# Side-chain changes in a minibinder against ATP synthase subunit F

A helical phenylalanine, with strand leucines and a proline-containing loop nearby, marks the largely hydrophobic site on subunit F of the archaeal A1A0-type ATP synthase. The binder is a helical miniprotein of 92 residues. All structures and binding outcomes described here come from computation, not measurement.

Target sequence: MRIIAIGSRVFVTSFQLAGVKGVKVESSAEALAEINKMGDTSDVGLVLLSDDIGKEIRTQLTTLRAKRPIPLIFELPSPGSKKEKVDYRALLKQILGV

Starting binder sequence: SEEELLNFFADYLAEIAEEFSILAEFFKNKEVKDKKKAKLVYNIFSALANQLSSFVKKKKKKTKDKKFKKKAKEFYKEHKDMKKEKKKYKKQ

This is the structural model for those sequences.
Amino acid sequence: MRIIAIGSRVFVTSFQLAGVKGVKVESSAEALAEINKMGDTSDVGLVLLSDDIGKEIRTQLTTLRAKRPIPLIFELPSPGSKKEKVDYRALLKQILGV
Amino acid sequence: SEEELLNFFADYLAEIAEEFSILAEFFKNKEVKDKKKAKLVYNIFSALANQLSSFVKKKKKKTKDKKFKKKAKEFYKEHKDMKKEKKKYKKQ
Repeated sequence: MRIIAIGSRVFVTSFQLAGVKGVKVESSAEALAEINKMGDTSDVGLVLLSDDIGKEIRTQLTTLRAKRPIPLIFELPSPGSKKEKVDYRALLKQILGV
Repeated sequence: SEEELLNFFADYLAEIAEEFSILAEFFKNKEVKDKKKAKLVYNIFSALANQLSSFVKKKKKKTKDKKFKKKAKEFYKEHKDMKKEKKKYKKQ
């Protein structure tokens, strides 16, 4: 299964530098469209989404997570950002039935 | 400089690698109802953490790896305006 970074130029570029595939988007609508394509026909297991994009579509992400557990969608701060990180341990405990 | 830009991204990626490493270890020995999904999560998080850590390790060693240096020079060349982006994000 693959890992894809979706977000702004600086976000995607940081992961591309380490060899992670990236899809640069210019809007949250583009990000959501890319994620929706990854349903039944994609081998993507994890999406790394810049949190500035993710905050604008959080309702849609919640719906997607409930509907399909794969790909996992993680919202991460961009390089240099001081925004708080989401505690994904709690989310994953719920998803996996811990 | 090129070194400063690489340090900026390496520090960011090291933080992300540590987070996913911790998440991977959390699920490695966890009793879960969906063991297949837990194995998938462990494998994916471990793969990401290892991939990011490998890059960070090469940067920290100041490696003479030609492929790594070439990639870093190409990155700097294509993104020399990233100094502006780094400054913007650092002040947030």

That phenylalanine is target F15. Target residues are labelled as such throughout, and all others belong to the binder. Each design is compared with its parent, the best design up to that point.

## Design 1: L40→R and K60→A

Together, L40→R and K60→A in helix 2 are predicted to stabilize the complex. L40 lies against target M1, whereas R40 reaches target I70, plausibly using the aliphatic part of its long side chain. Position 60 has no lasting target contact in either form. The binder also shifts, moving F9 from target V10 to target F15 and A18, so the benefit cannot be assigned to one contact or change. Both changes are carried forward.

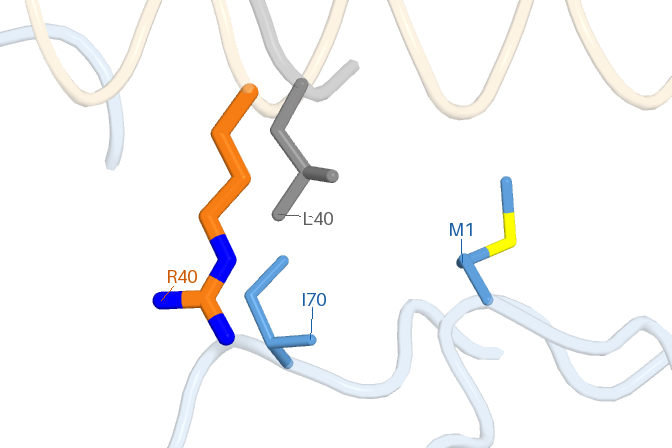
L40→R beside target M1 and I70, with the old side chain in gray, the new one in orange and target residues in blue. Dashes in these pictures mark polar contacts in a single prediction; some don't hold up in repeat predictions, and the text doesn't count them.

## Design 2: L5→H and E31→I

The combination of L5→H in helix 1 and E31→I in the following loop is computed to be strongly unfavorable. In the parent, L5 grazes target V10, S14 and L17, and E31 rests against target V98. The new design cannot be placed reliably on the target, so its contacts offer no explanation. Polar histidine may suit that mostly nonpolar patch poorly, but either change could be responsible. The parent is retained.

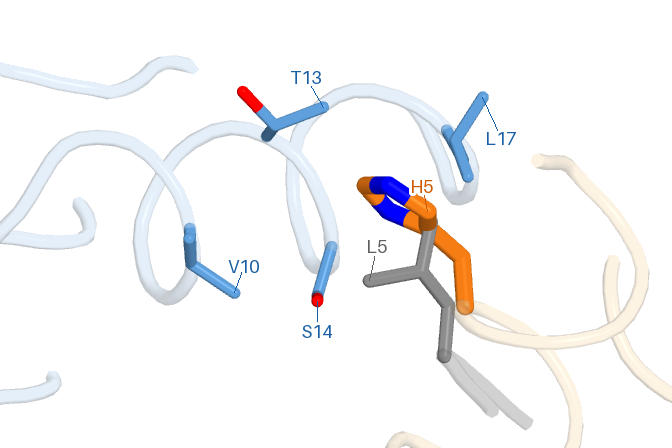
L5→H with target V10, T13, S14 and L17.

## Design 3: F9→W and E15→A

Making F9→W and E15→A in helix 1 is predicted to be advantageous. W9 keeps the phenylalanine's contacts with target S14, F15 and A18 and adds a hydrogen bond to the backbone of target S14, which an indole NH can donate and a phenyl ring cannot.

E15 touches target L76 and P77 and forms a salt bridge with target K85, while the smaller A15 sits against target P77 and Y88. A closer fit may outweigh the lost charge pair, although the two changes are not separated. This design becomes the parent.

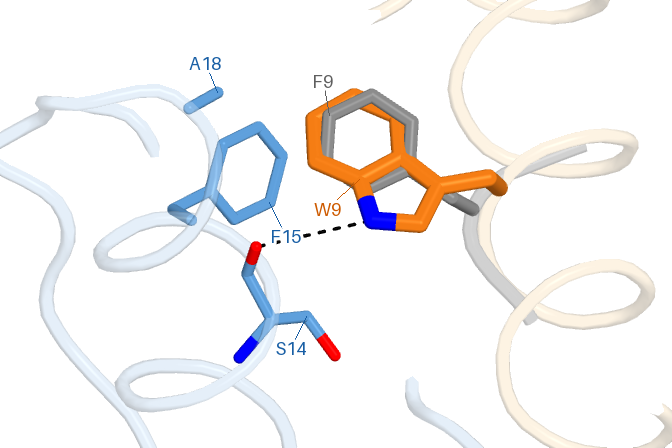
F9→W with target S14, F15 and A18.

## Design 4: W9→I and F55→Y

W9→I with F55→Y is predicted to destabilize the complex greatly. I9 reaches only target S14, giving up the hydrogen bond and the contacts with target F15 and A18. In helix 2, Y55 meets target L17 and A18 just as F55 does. Position 9 is thus the likelier cause, since a short, branched side chain cannot cover the same surface as an indole. Neither change is kept.

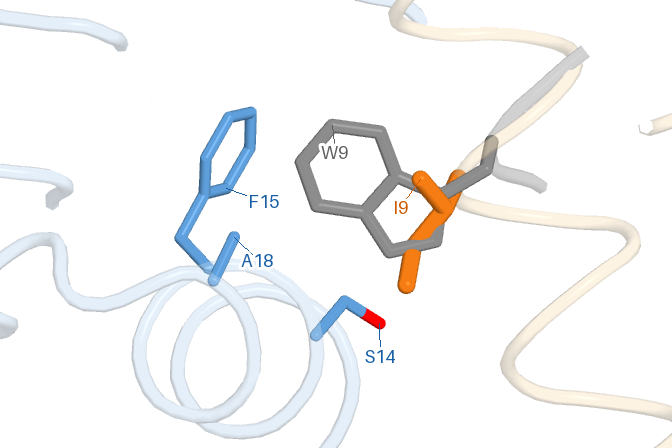
W9→I with target S14, F15 and A18.

## Design 5: A15→L

On its own, A15→L is predicted to be highly damaging. Alanine contacts target P77 and Y88, but leucine retains only the proline. Neighboring contacts rearrange: F8 leaves target V10, D11 leaves target P77, and Y12 trades target S14 for target L76 and a hydrogen bond to the backbone of target P77. The extra bulk probably disturbs the seating of helix 1, and A15 stays.

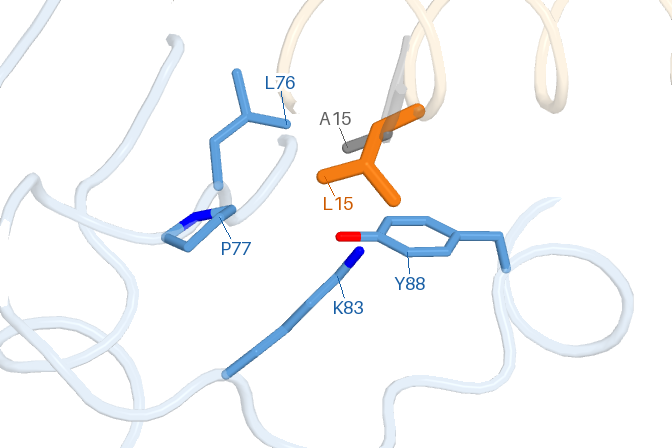
A15→L with target L76, P77, K83 and Y88.

## Design 6: E25→W and A47→V

The pair E25→W and A47→V is computed to be neutral. In helix 1, W25 lies against target R89, replacing the salt bridge that E25 makes with it. In helix 2, V47 makes fuller contact with target M1 and I3, which alanine only brushes. The added nonpolar contact may offset the lost salt bridge, or neither may matter much. The parent is unchanged.

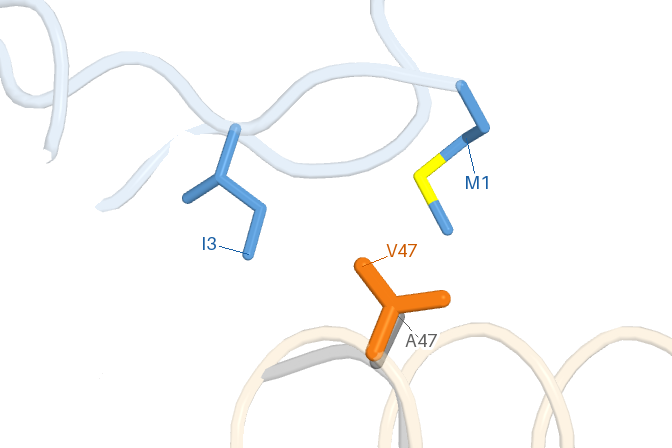
A47→V with target M1 and I3.

## Design 7: E19→A

The single change E19→A in helix 1 is computed to be favorable. Glutamate lies against target F74 and Y88. Alanine keeps only the contact with target F74, and one turn along the helix L23 gains a contact with target L92. Burying a carboxylate against aromatic rings costs hydration without supplying a charge partner, so alanine probably removes that penalty and may let the helix settle closer. A19 joins the parent.

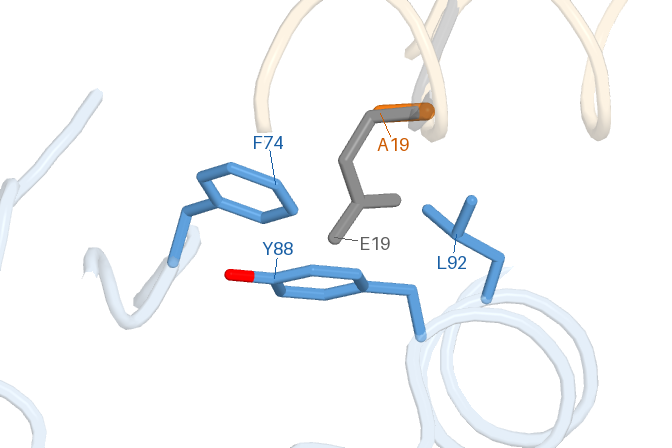
E19→A with target F74, Y88 and L92.

## Design 8: L5→F and E18→D

L5→F and E18→D, both in helix 1, are predicted to be tolerated, without a clear gain. F5 touches target S14 and L17 as leucine does, so the ring finds no new partner. The shorter D18 keeps only a marginal version of the contact between E18 and target Y88. Neither change is adopted.

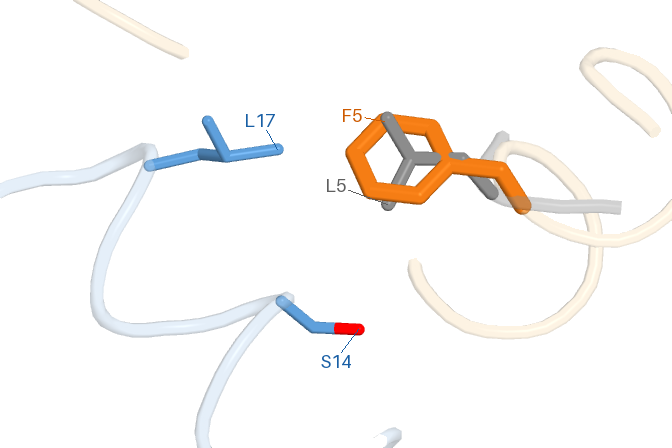
L5→F with target S14 and L17.

## Design 9: D11→Y and Y12→F

For the adjacent helix 1 changes D11→Y and Y12→F, the prediction is a large destabilization. Y11 keeps the aspartate's contact with target P77, adds target K83 and hydrogen-bonds to the backbone of target E84. However, Y12 spans target F11, S14, F15 and P77, whereas F12 meets only target F15 and L76. W9 also loses its packing against target S14, and A15 leaves target P77. Either the missing hydroxyl or the new bulk at position 11 could displace the helix. The parent stands.

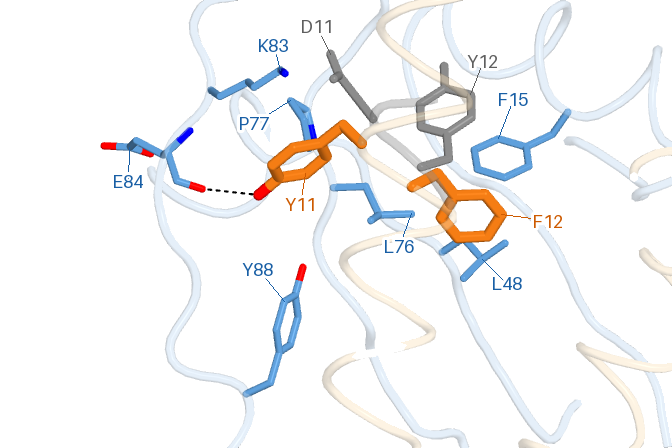
Y12→F and D11→Y with target residues including F15, L76, P77, K83 and E84.

## Design 10: E31→K and K61→A

Combining E31→K with K61→A leaves predicted stability essentially unchanged. Loop residue 31 touches target V98 with either charge, which suggests that the contact relies on the methylene groups common to both side chains. Position 61 in helix 2 makes no persistent target contact before or after. The changes are set aside.

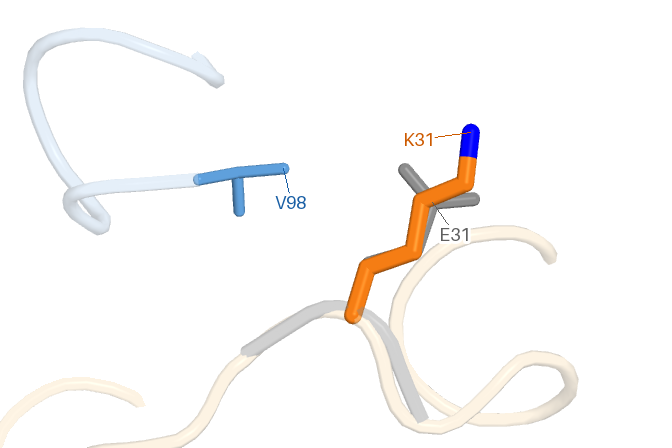
E31→K with target V98.

## Design 11: Y12→M and V32→K

Y12→M together with V32→K is computed to be very unfavorable. Methionine retains target F15 but loses target F11, S14 and P77, while F8 moves from target V10 to target F11, S14 and S78. In the loop, lysine gives up the valine's hydrophobic contact with target L96. Both losses may contribute, and the result agrees with design 9 in suggesting that tyrosine fits position 12 particularly well. Y12 and V32 remain.

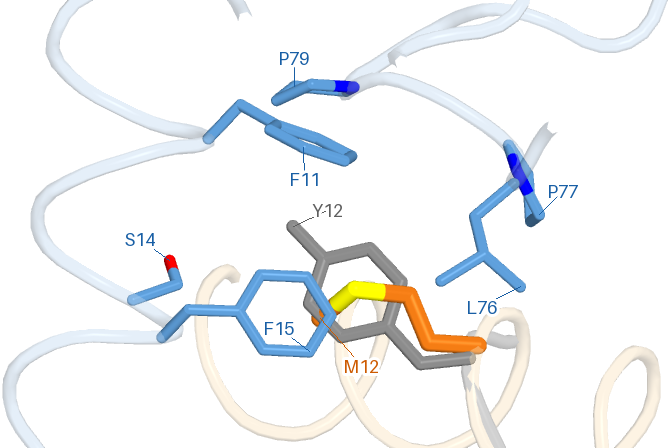
Y12→M with target F11, S14, F15, L76, P77 and P79.

## Design 12: F26→L and Q51→I

F26→L in helix 1 and Q51→I in helix 2 are predicted to be tolerated, leaving the design about level with its parent. F26 covers target L92, K93, L96 and V98, of which leucine keeps only the lysine. Q51 touches target I3 and V20 and hydrogen-bonds to the backbone of target A18 and G19, whereas I51 meets only target I3. A salt bridge appears between D11 and target K83, but the contacts do not readily explain why these losses cost so little. The parent is kept.

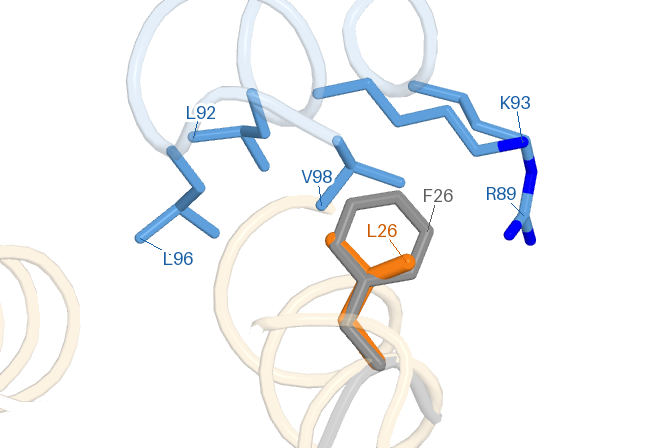
F26→L with target R89, L92, K93, L96 and V98.

## Design 13: A15→L

A15→L, now in a parent carrying A19, is predicted to destabilize the complex severely. Here leucine keeps both of the alanine's partners, target P77 and Y88, and adds target L76. Yet L5 and Y12 lose target S14, and D11 again loses target P77. The larger side chain appears to gain local contact at the expense of the rest of helix 1, and it is not carried forward.

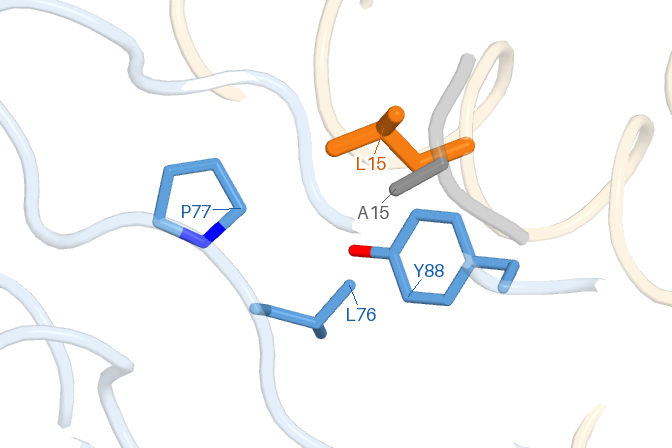
A15→L with target L76, P77 and Y88.

## Design 14: A15→L and F45→I

Pairing A15→L with F45→I is predicted to be strongly damaging. L15 again adds target L76 to the alanine's contacts, while F8, W9 and D11 lose contact with target V10, S14 and P77, respectively. In helix 2, F45 bridges target L72, F74 and L92, but I45 reaches only target F74. Because A15→L alone is already very unfavorable, the effect of F45→I cannot be judged. Both changes are dropped.

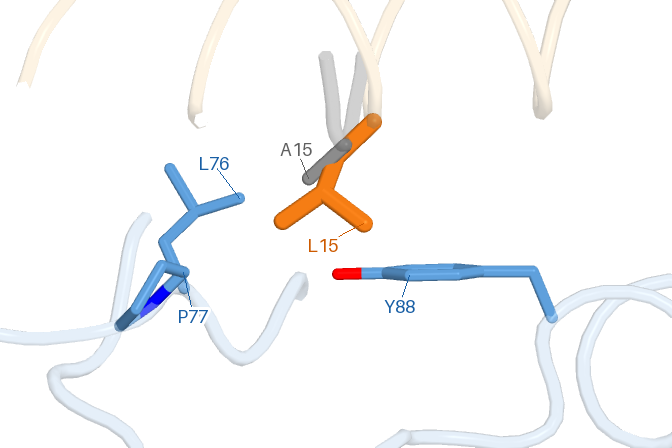
A15→L beside target L76, P77 and Y88.

## Design 15: V32→Y and Q51→F

The design with V32→Y and Q51→F is computed to be unfavorable. Valine rests against target L96, whereas tyrosine only skims target L96 and V98. F51 contacts target I3, G19 and V20, but its ring cannot form the glutamine's hydrogen bonds. Design 12 loses those bonds without a clear penalty, so aromatic bulk at either position or the poorer loop contact is a likelier cause. The parent is retained.

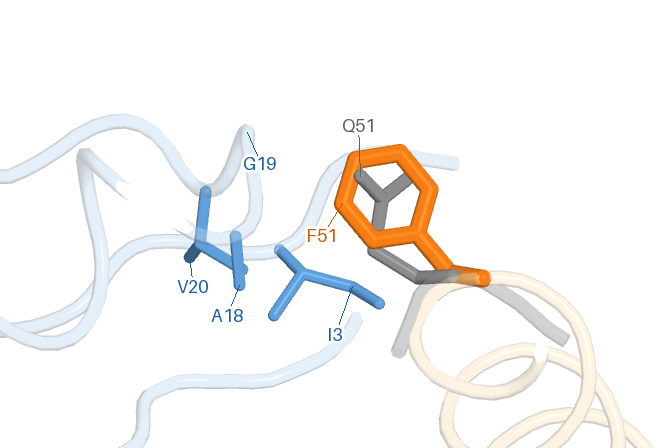
Q51→F with target I3, A18, G19 and V20.

## Design 16: F55→M

F55→M in helix 2 is computed to make little difference. Methionine covers target L17 and A18 as phenylalanine does, although Q51 loses its hydrogen bond to the backbone of target G19. This patch seems to accept a flexible hydrophobic side chain as readily as a ring. F55 is kept.

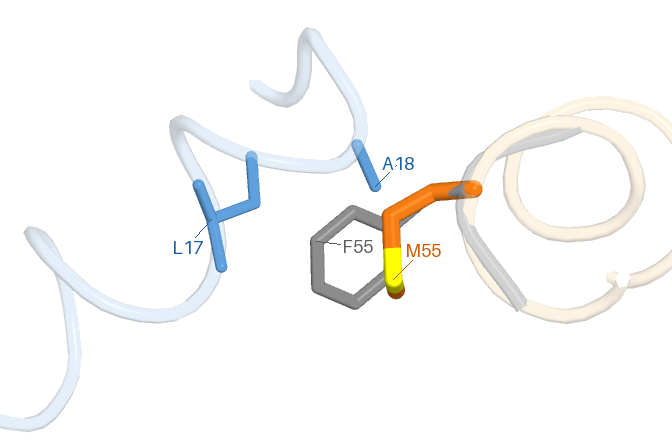
F55→M with target L17 and A18.

## The final design and what the target favors

Design 7 is the best overall, carrying F9→W, E15→A, E19→A, L40→R and K60→A. Together these changes are predicted to stabilize the complex greatly relative to the start, and the interface is modelled with confidence.

Final binder sequence: SEEELLNFWADYLAAIAEAFSILAEFFKNKEVKDKKKAKRVYNIFSALANQLSSFVKKKAKKTKDKKFKKKAKEFYKEHKDMKKEKKKYKKQ

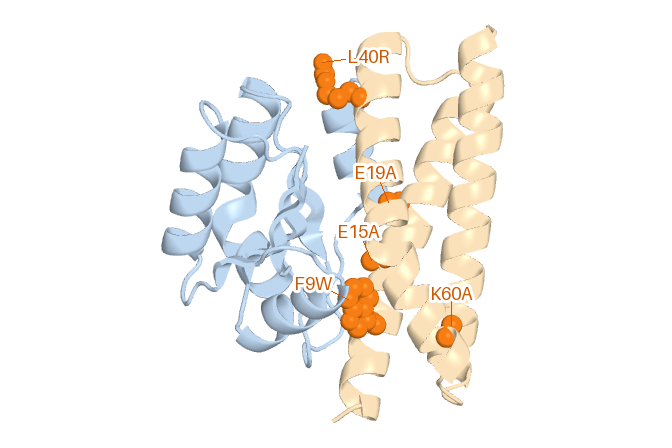
The final complex, with the target in pale blue, the binder in pale orange and the side chains that differ from the start as orange spheres.

The predictions favor a mostly hydrophobic face on helices 1 and 2, with large and small side chains in specific places. On helix 1, the aromatics W9 and Y12 cover the region around target S14 and F15. Alanine is preferred at position 15, against target P77 and Y88, and at position 19, against target F74. E19→A is the only improvement isolated as a single change.

On helix 2, V41, I44, F45 and L48 cover the target's nonpolar strands, although their individual importance is untested. R40 meets the target loop at P69 and I70, loop residue V32 meets target L96, and position 55 accepts phenylalanine or methionine. Positions 5, 18, 25, 26, 31, 47 and 51 each tolerate at least one alternative within a paired change.

The predictions argue most directly against leucine at position 15 and glutamate at position 19. Paired changes also caution against shrinking W9, replacing Y12, putting lysine or tyrosine at position 32, or combining H5 with I31. Extra contacts at one residue appear to be a poor trade when they unseat the rest of helix 1.